The binder covers a two-part surface on the IPExxxVDY family protein from Bacteroidia (the chain used may be a single domain). One part is a loop near the start of the target chain, rich in arginine, proline and aspartate, with an exposed phenylalanine. The other is a helix that offers acidic residues and a leucine. The binder is a 92-residue minibinder.

Target sequence: MPKRSFRPDPLDYTDVAFFSIVGQMPDYKMAHKLNRAMGMKFRKVSDLPVYTKDSPVICSLYYFYDEIFRIKYFIIKNKNESGILAPGIKNVDYFLLAEDFTNHLHPSEFLQKIRSISGILAVLKVDVNILKEGKYILEDLELHRIEPMPQ

Starting binder sequence: GRREVRREVKAIAREAFEASVRSFARRNFPGDEARQFAEAALEMLDDDGVDRLADILVPLLKRHGVDDAAGRRALVERWVESSVDRALLKIY

Here is the predicted structure of the unmutated complex.
Amino acid sequence: MPKRSFRPDPLDYTDVAFFSIVGQMPDYKMAHKLNRAMGMKFRKVSDLPVYTKDSPVICSLYYFYDEIFRIKYFIIKNKNESGILAPGIKNVDYFLLAEDFTNHLHPSEFLQKIRSISGILAVLKVDVNILKEGKYILEDLELHRIEPMPQ
Amino acid sequence: GRREVRREVKAIAREAFEASVRSFARRNFPGDEARQFAEAALEMLDDDGVDRLADILVPLLKRHGVDDAAGRRALVERWVESSVDRALLKIY
């Protein structure tokens, strides 16, 4: 059994990888391009409300669960009708987040594949502890209900 | 007041932790193995862990504007369940 006490902290991120993507395109196109390049099945799910101030920023959200490696992937739009999720990094169009990382994600190969996608100008791994909104994103994503795949 | 909310959140968090651990065990282990896993995993939450949960959940409730008992219970239960599932998946 586990030797450690349960100490939940969304900012203690040994199981989270966070990437920023510069690439202007509609959300459905970003999801499609990632699906083709990475062999994933991102699908649109209910928009993610992130509470940073009095009213939330309502973010377009796509979801994919990799059943083989048990990794949850999210595409989160930075620039939304209701506002910009992380206004301090205005050039970023999307965040890509991987949860329940079990040491099967190979970051250099992952980034190399994404960088090769037409329309993506830049992708960087981000230390979510440095991102001002990082805590709010992770906390609110923890609350977010992901509808199961109809089947 | 605020002291009462924190005490309420801690109580709900303890209940949610136990329920979430037992639910995870039932979904992932057969019969008596589920019980053995759950009893061992329940030892993972101590007073410091509950204080840490409250340190996260009380501001989270405020940030979301949750100001009634039903809303607090729902948010705390949802957050704790998700957090426990993630933690236990790392252990098996």

All structures and binding verdicts here were computed; nothing was measured in a laboratory. Each variant was compared with the current lead, the best design so far, and replaced it only if it was predicted to bind better.

In the starting design, binder helices 2, 3 and 4 did most of the work. Phe17, Met44, Leu53 and Ala87 gathered around the target's Phe6, while Asp46 and Asp48 paired with its Arg7. Arg63 reached the target's Glu139 and Asp140, and Leu60, Leu75 and Trp79 lay against its Leu143.

## Trial 1: Arg86Lys

Arg86, on binder helix 4, formed a salt bridge with the target's Glu142. With lysine there, predicted binding was unchanged, so arginine stayed in the lead. Lys86 kept that salt bridge, added one to target Glu99 and rested on Phe101, while binder Arg52 lost its salt bridge with target Asp9. Lysine probably served as well because it carries the same positive charge.

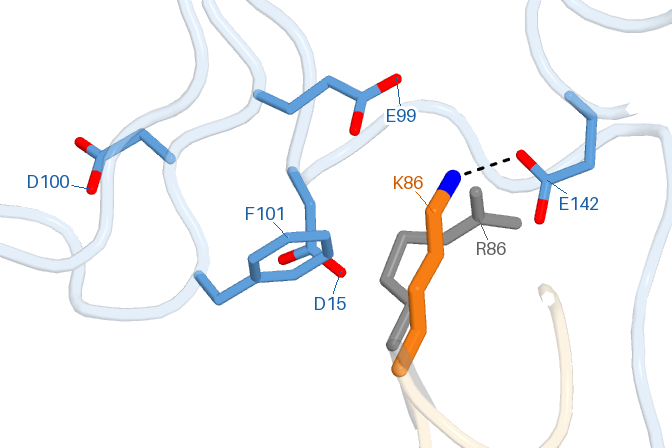
Arg86Lys, with the old side chain in gray, the new one in orange and target residues including Glu99, Phe101 and Glu142 in blue. Each close-up shows one of several predicted models, with close polar atoms joined by dashes; the discussion ignores those that don't recur across predictions.

## Trial 2: Ser83Arg

Ser83, also on helix 4, met target Glu142 only through a backbone hydrogen bond. The arginine variant scored above the lead and became the current lead. Arg83 formed a salt bridge with Glu142, hydrogen bonds to Tyr13 and to the backbone of Asp9 and Pro10, and contacts with Phe6, Pro8 and Pro10. A long, positively charged side chain likely suited this site because it could reach both the acidic helix and the loop.

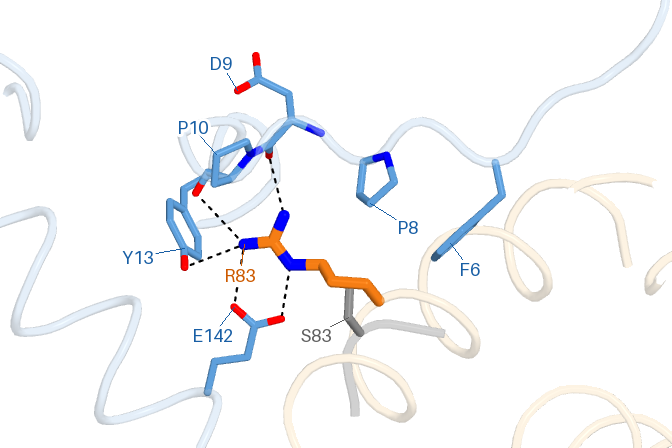
Ser83Arg beside target residues Phe6, Pro8, Asp9, Pro10, Tyr13 and Glu142.

## Trial 3: Asp48Asn/Ile56Thr/Leu60Ala

These three changes fell on helix 3. Asp48 held target Arg7 by a salt bridge, Ile56 lay on Pro10, and Leu60 lay on Leu143. The variant was expected to be a much weaker binder than the current lead. Asn48 and Ala60 had no steady contact with the target, though Thr56 still touched Pro10. Asparagine lacks the charge needed to pair with Arg7, which may have contributed, but the trial cannot separate the three changes.

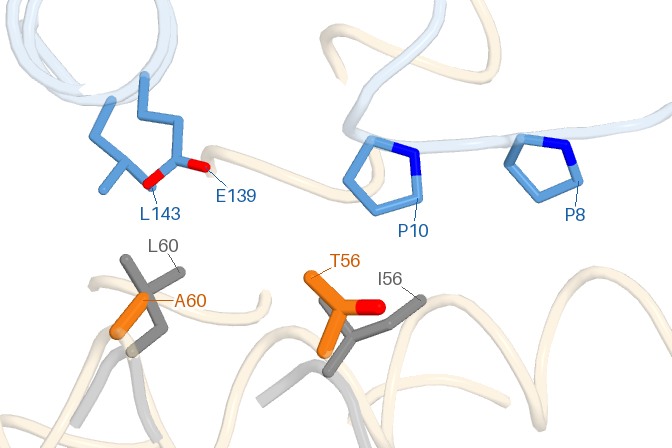
Ile56Thr and Leu60Ala near target residues Pro8, Pro10, Glu139 and Leu143.

## Trial 4: Leu60Tyr/Leu75Ala/Ser82Val

Leu60 on helix 3 and Leu75 on helix 4 both lay against target Leu143, and Ser82 hydrogen-bonded to Glu142. Predicted binding was sharply reduced. Tyr60 touched Glu139 and Leu143, and Val82 touched Glu142 and Leu143, but Ala75 reached nothing steadily. The salt bridges from binder Asp46 and Asp48 to target Arg7 also disappeared. Alanine was probably too small to replace Leu75's contact, though no single change can be blamed.

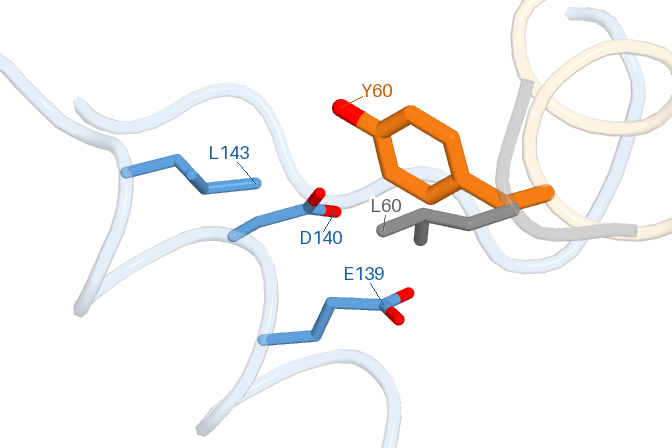
Leu60Tyr near target residues Glu139, Asp140 and Leu143.

## Trial 5: Glu43Phe/Met44Glu/Leu89Phe

On helix 2, Glu43 had no steady target contact, whereas Met44 touched Arg4, Ser5 and Phe6 and shared a backbone hydrogen bond with Phe6. Leu89, near the end of helix 4, was also without a partner. The variant scored below the lead. Glu44 hydrogen-bonded to target Ser5 and stayed on Phe6, and Phe89 found Arg70 and Phe101. Phe43 still touched nothing, and Asp48 lost its salt bridge with Arg7. The trial does not show which change did the harm.

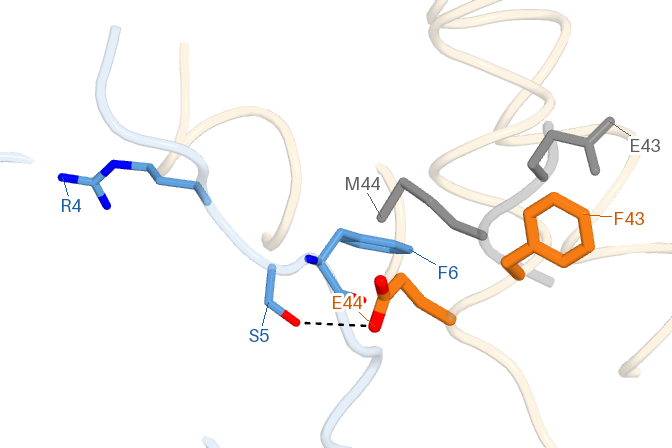
Met44Glu and Glu43Phe near target residues Arg4, Ser5 and Phe6.

## Trial 6: Leu89Phe

Here the change at Leu89, which had no steady target contact, was tried alone. Predicted binding was reduced. Phe89 did lie against target Arg70, Phe101 and Thr102, but Trp79 let go of Pro10, and Arg83 lost contacts with Pro8 and the backbone of Pro10. The aromatic side chain gained neighbors without a predicted benefit, and the contacts do not settle why.

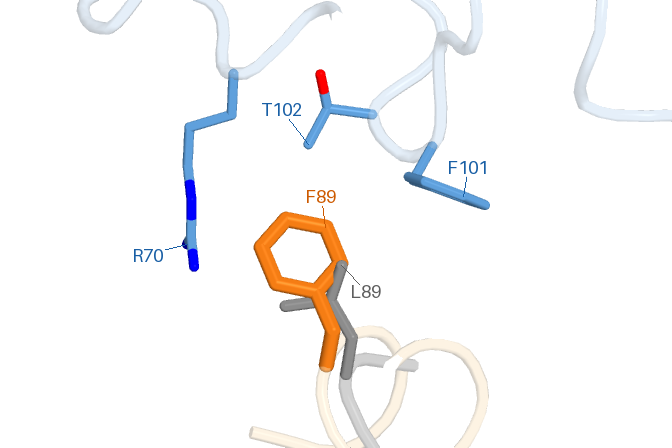
Leu89Phe near target residues Arg70, Phe101 and Thr102.

## Trial 7: Ala87Tyr

Ala87, on helix 4, sat against target Phe6. The tyrosine variant was expected to be a weaker binder than the lead. Tyr87 kept Phe6 and added a hydrogen bond to the backbone of Ser5. Meanwhile Met44 lost Phe6, Trp79 lost Pro10, and Arg83 lost Pro8. The much larger side chain may have disturbed its neighbors in this version of the binder.

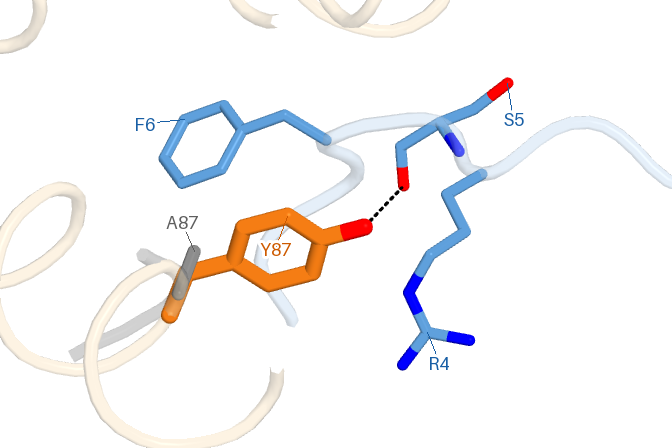
Ala87Tyr near target residues Arg4, Ser5 and Phe6.

## Trial 8: Leu45Ile

Leu45, in the loop before helix 3, only grazed target Phe6. Isoleucine brought the score below the lead's. Ile45 made fuller contact with Phe6, but Met44 withdrew from that residue and Trp79 from Pro8 and Pro10. Both side chains are greasy and similar in size, so the contacts give no clear reason for the drop.

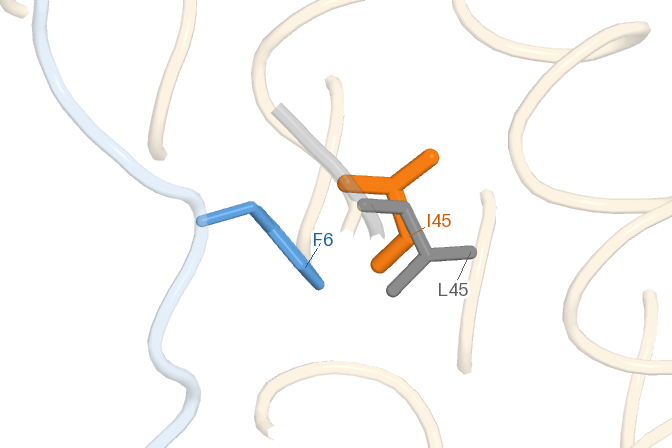
Leu45Ile beside target residue Phe6.

## Trial 9: Arg52Ala/Ile56Arg/Arg83Ala/Ile91Phe

Arg52 lay on target Arg7, Ile56 on Pro10 and Ile91 on Arg4, while Arg83 held its network across Glu142, Tyr13 and the loop. With all four replaced, predicted binding was reduced. Ala83 touched nothing steadily, Ala52 and Arg56 made only glancing contacts, and Phe91 shifted to Pro2. Alanine has neither the length nor the charge to replace Arg83, a likely part of the loss, although the other changes may have added to it.

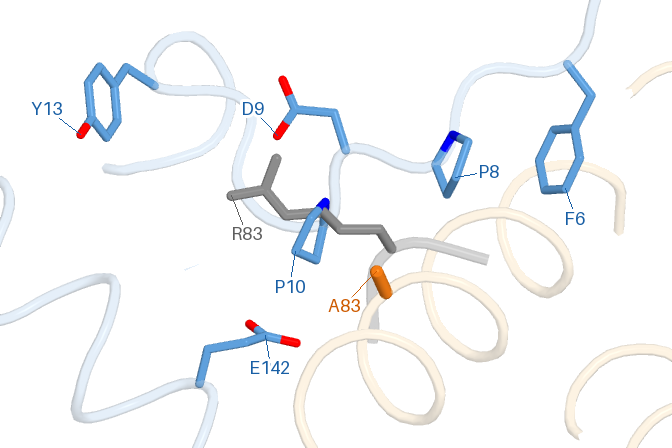
Arg83Ala near target residues Phe6, Pro8, Asp9, Pro10, Tyr13 and Glu142.

## Trial 10: Leu45Trp/Arg63Tyr/Leu75Ser/Lys90Trp

Arg63, on helix 3, formed salt bridges with target Glu139 and Asp140, touched Tyr136 and hydrogen-bonded to the backbone of Tyr51. Lys90 paired with Asp15, Leu75 lay on Leu143, and Leu45 brushed Phe6. The variant scored far below the lead. The model could not place it reliably against the target, so there are no new contacts to interpret. Losing two positive charges opposite acidic residues may have hurt, but the four changes cannot be told apart.

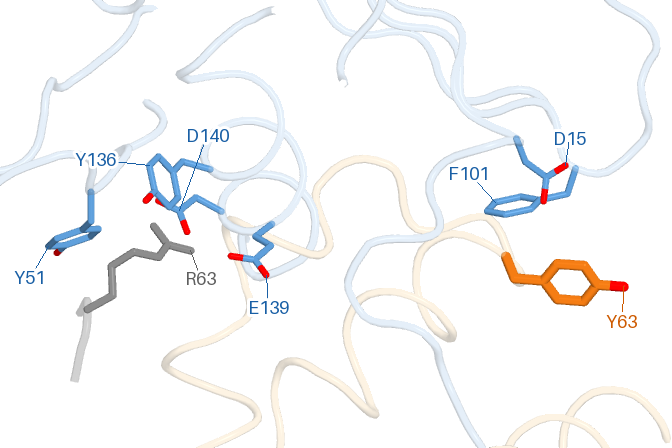
Arg63Tyr, with the variant laid onto the earlier design's pose, near target residues Tyr51, Tyr136, Glu139 and Asp140.

## Trial 11: Leu89Trp

Leu89 still had no steady partner on the target when tryptophan was tried in its place. This variant, too, was expected to bind less strongly than the lead. Trp89 rested on target Arg70 and Phe101, while Trp79 lost Pro10, and Arg83 lost Pro8 and its hydrogen bond to the backbone of Pro10. As with phenylalanine, new aromatic contact brought no predicted gain by itself.

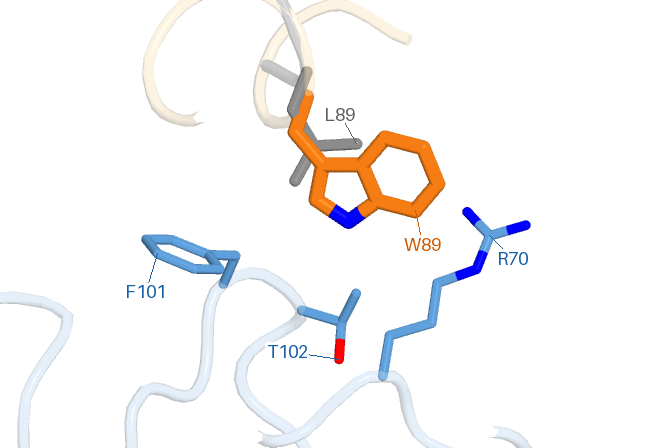
Leu89Trp near target residues Arg70, Phe101 and Thr102.

## Trial 12: Leu45Tyr/His64Leu/Ile91Ser

His64, on helix 3, touched target Tyr51 and hydrogen-bonded to Asp140. Leu45 brushed Phe6, and Ile91 lay on Arg4. Together, the changes put the variant below the lead. Leu64 kept Tyr51 but lost the bond to Asp140, Tyr45 still only brushed Phe6, and Ser91 had no steady contact. Leucine's side chain cannot hydrogen-bond, a plausible part of the cost, but Asp48 also lost its salt bridge with Arg7.

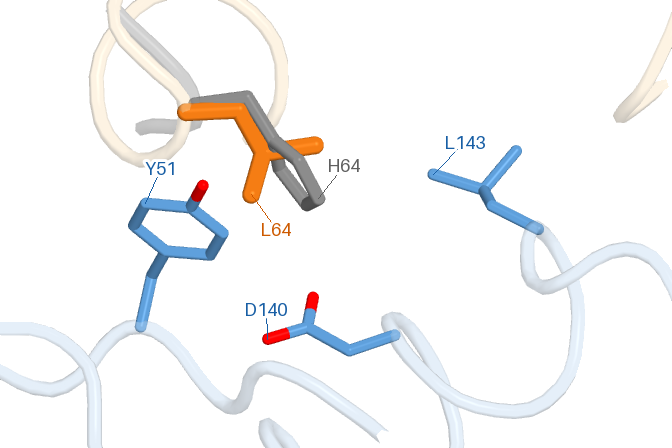
His64Leu near target residues Tyr51, Asp140 and Leu143.

## Trial 13: Leu53His

Leu53, on helix 3, lay against target Phe6 and Pro8. Histidine left predicted binding essentially unchanged, and leucine was retained. His53 hydrogen-bonded to the backbone of Pro8 and touched Pro10, while Phe17 moved from Phe6 to Pro8. The polar ring may have exchanged greasy contact for a hydrogen bond at little net cost.

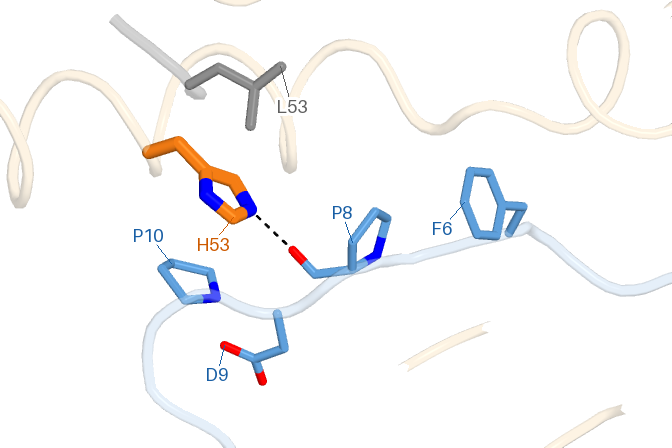
Leu53His near target residues Phe6, Pro8, Asp9 and Pro10.

## Trial 14: Trp79Phe/Leu89Phe/Ile91His

Trp79, on helix 4, spanned target Pro8, Pro10 and Leu143. Leu89 had no steady contact, and Ile91 lay on Arg4. The variant scored above the lead, and all three changes were carried forward. Phe79 gave up the prolines but lay on Glu142 and Leu143, Phe89 met Arg70 and Phe101, and His91 kept Arg4. Since Phe89 had lowered the score alone, its companions or the combination probably mattered; the trial does not say which.

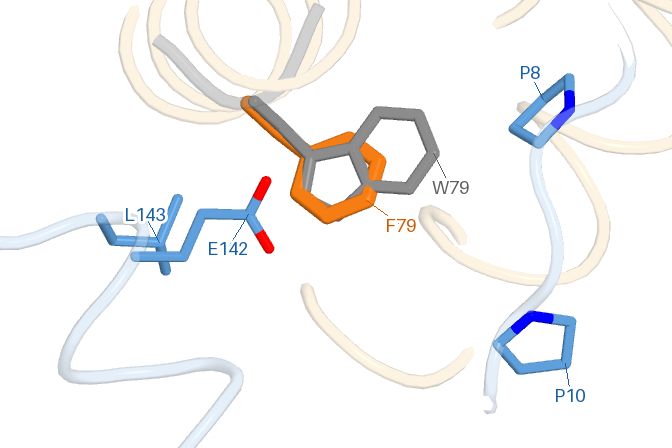
Trp79Phe near target residues Pro8, Pro10, Glu142 and Leu143.

## Trial 15: Phe17Met

Phe17, the contact from helix 1, lay on target Phe6. Replacing it with methionine reduced predicted binding. Met17 touched Pro8 instead, Met44 lost Arg4, and Asp48 no longer lay against Arg7. Methionine is greasy but has no aromatic ring, which may make it a poorer partner for Phe6.

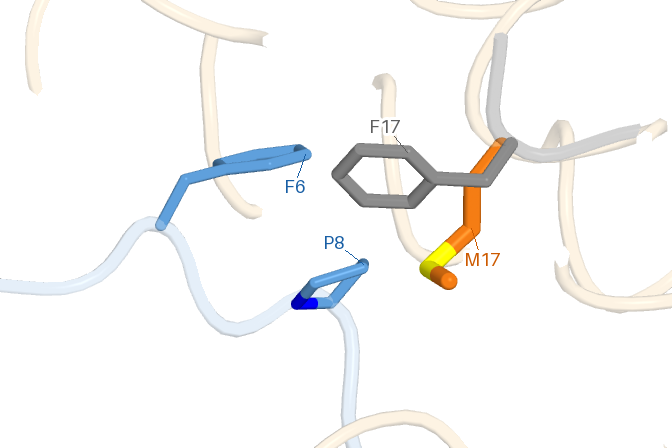
Phe17Met near target residues Phe6 and Pro8.

## Trial 16: Phe37Arg/Met44Glu/Leu60Ile/Ala87Tyr

Phe37, on helix 2, had no steady target contact. Met44 touched Arg4 and shared a backbone hydrogen bond with Phe6, Leu60 lay on Glu139 and Leu143, and Ala87 lay on Phe6. This variant was expected to be a stronger binder than the lead, so all four changes were kept. Glu44 gained a salt bridge with Arg4, and Tyr87 hydrogen-bonded to Arg4 while staying on Phe6. Ile60 kept only Glu139, and Arg37 touched nothing. The opposite charges of Glu44 and Arg4 offer a likely reason, though no change was isolated.

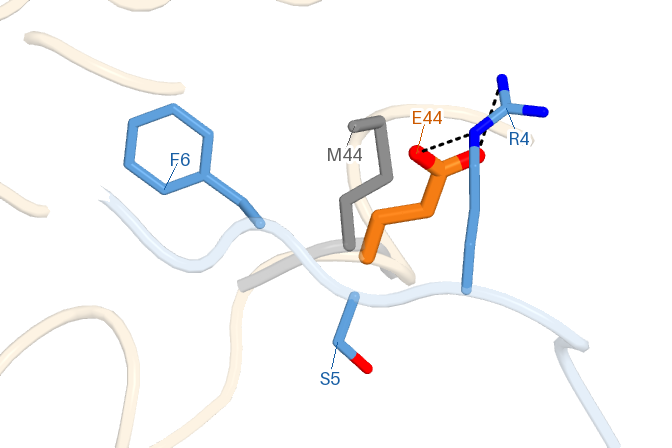
Met44Glu near target residues Arg4, Ser5 and Phe6.

## Trial 17: Val84Leu

Val84, on helix 4, barely met target Phe6. Leucine took the score below the lead's. Leu84 still only skimmed Phe6; Leu45 and Tyr87 gained contacts with Phe6 and Ser5, while Ile56 lost Asp9. These shifts do not explain the reduction.

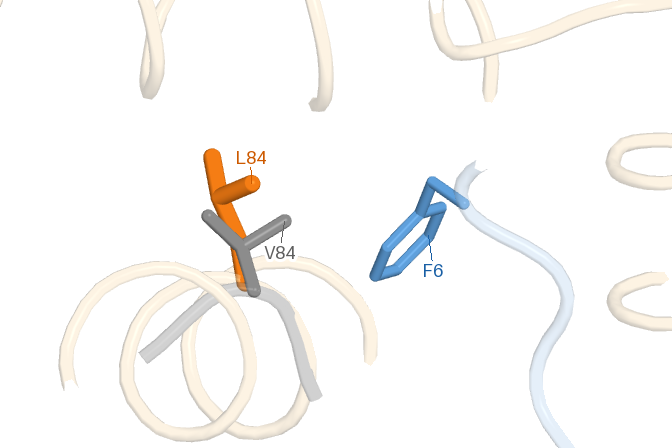
Val84Leu beside target residue Phe6.

## Trial 18: Phe79His

Phe79, introduced in trial 14, lay on target Glu142 and Leu143. Predicted binding was reduced with histidine. His79 only grazed both residues, and Arg83 lost its hydrogen bond to Tyr13. Histidine is more polar than phenylalanine, so it was probably a poorer match for Leu143.

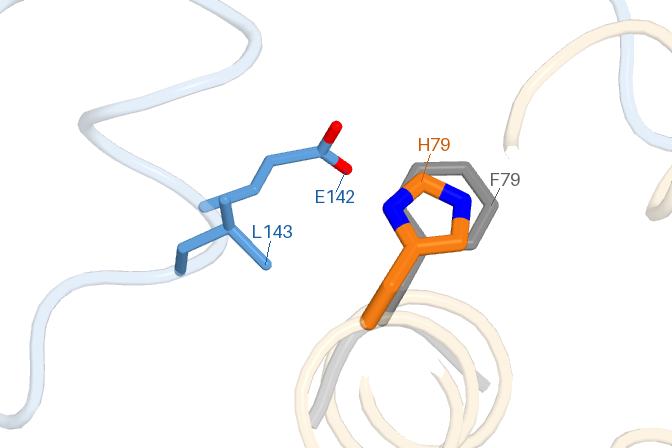
Phe79His near target residues Glu142 and Leu143.

## The final design

The variant from trial 16 finished as the best design, and it was predicted to bind far more strongly than the starting design. It carries Phe37Arg, Met44Glu, Leu60Ile, Trp79Phe, Ser83Arg, Ala87Tyr, Leu89Phe and Ile91His.

Final binder sequence: GRREVRREVKAIAREAFEASVRSFARRNFPGDEARQRAEAALEELDDDGVDRLADILVPILKRHGVDDAAGRRALVERFVESRVDRYLFKHY

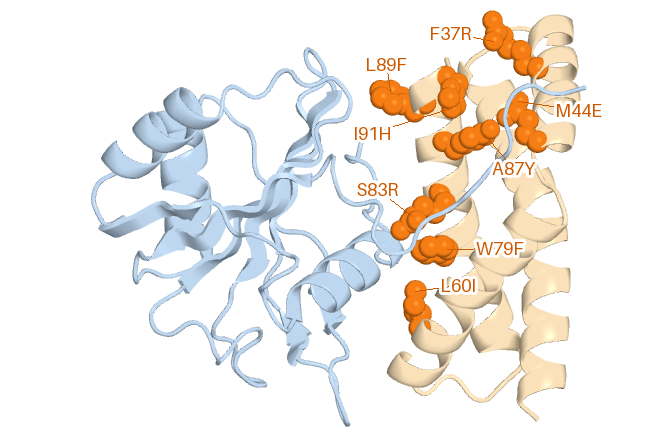
The whole final complex, with the target in pale blue, the binder in pale orange and the side chains that differ from the start as orange spheres.

## What this target wants from a binder

The predictions favored positive charge facing the target's acidic residues. Position 83 gave the clearest lesson: arginine improved on serine by itself, linking Glu142 to the loop. At 86, arginine and lysine served equally well. Arg63 and Lys90 also faced acidic residues, but were replaced only together with other residues.

The target's arginines called for the reverse. Asp46 and Asp48 paired with Arg7, and Glu44 paired with Arg4 in the final design. Glutamate at 44 appeared in one losing and one winning combination, so its own value remains open.

Around Phe6, phenylalanine at 17 was favored over methionine, and valine at 84 over leucine. Position 53 accepted leucine or histidine. Near Leu143, phenylalanine at 79 was favored over histidine, while small replacements at 60 and 75 appeared only in variants that fared much worse. His64 offered both contact with Tyr51 and a hydrogen bond to Asp140, although its loss was never tested alone.

Context mattered as well. Phe89 and Tyr87 each lowered the score alone in earlier leads, yet each belonged to a later combination that raised it. The predictions therefore favor keeping the charge pairs and the greasy contacts, avoiding side chains too short or too polar for their partners, and retesting larger aromatics when their neighbors change. A new contact alone was no assurance of stronger predicted binding.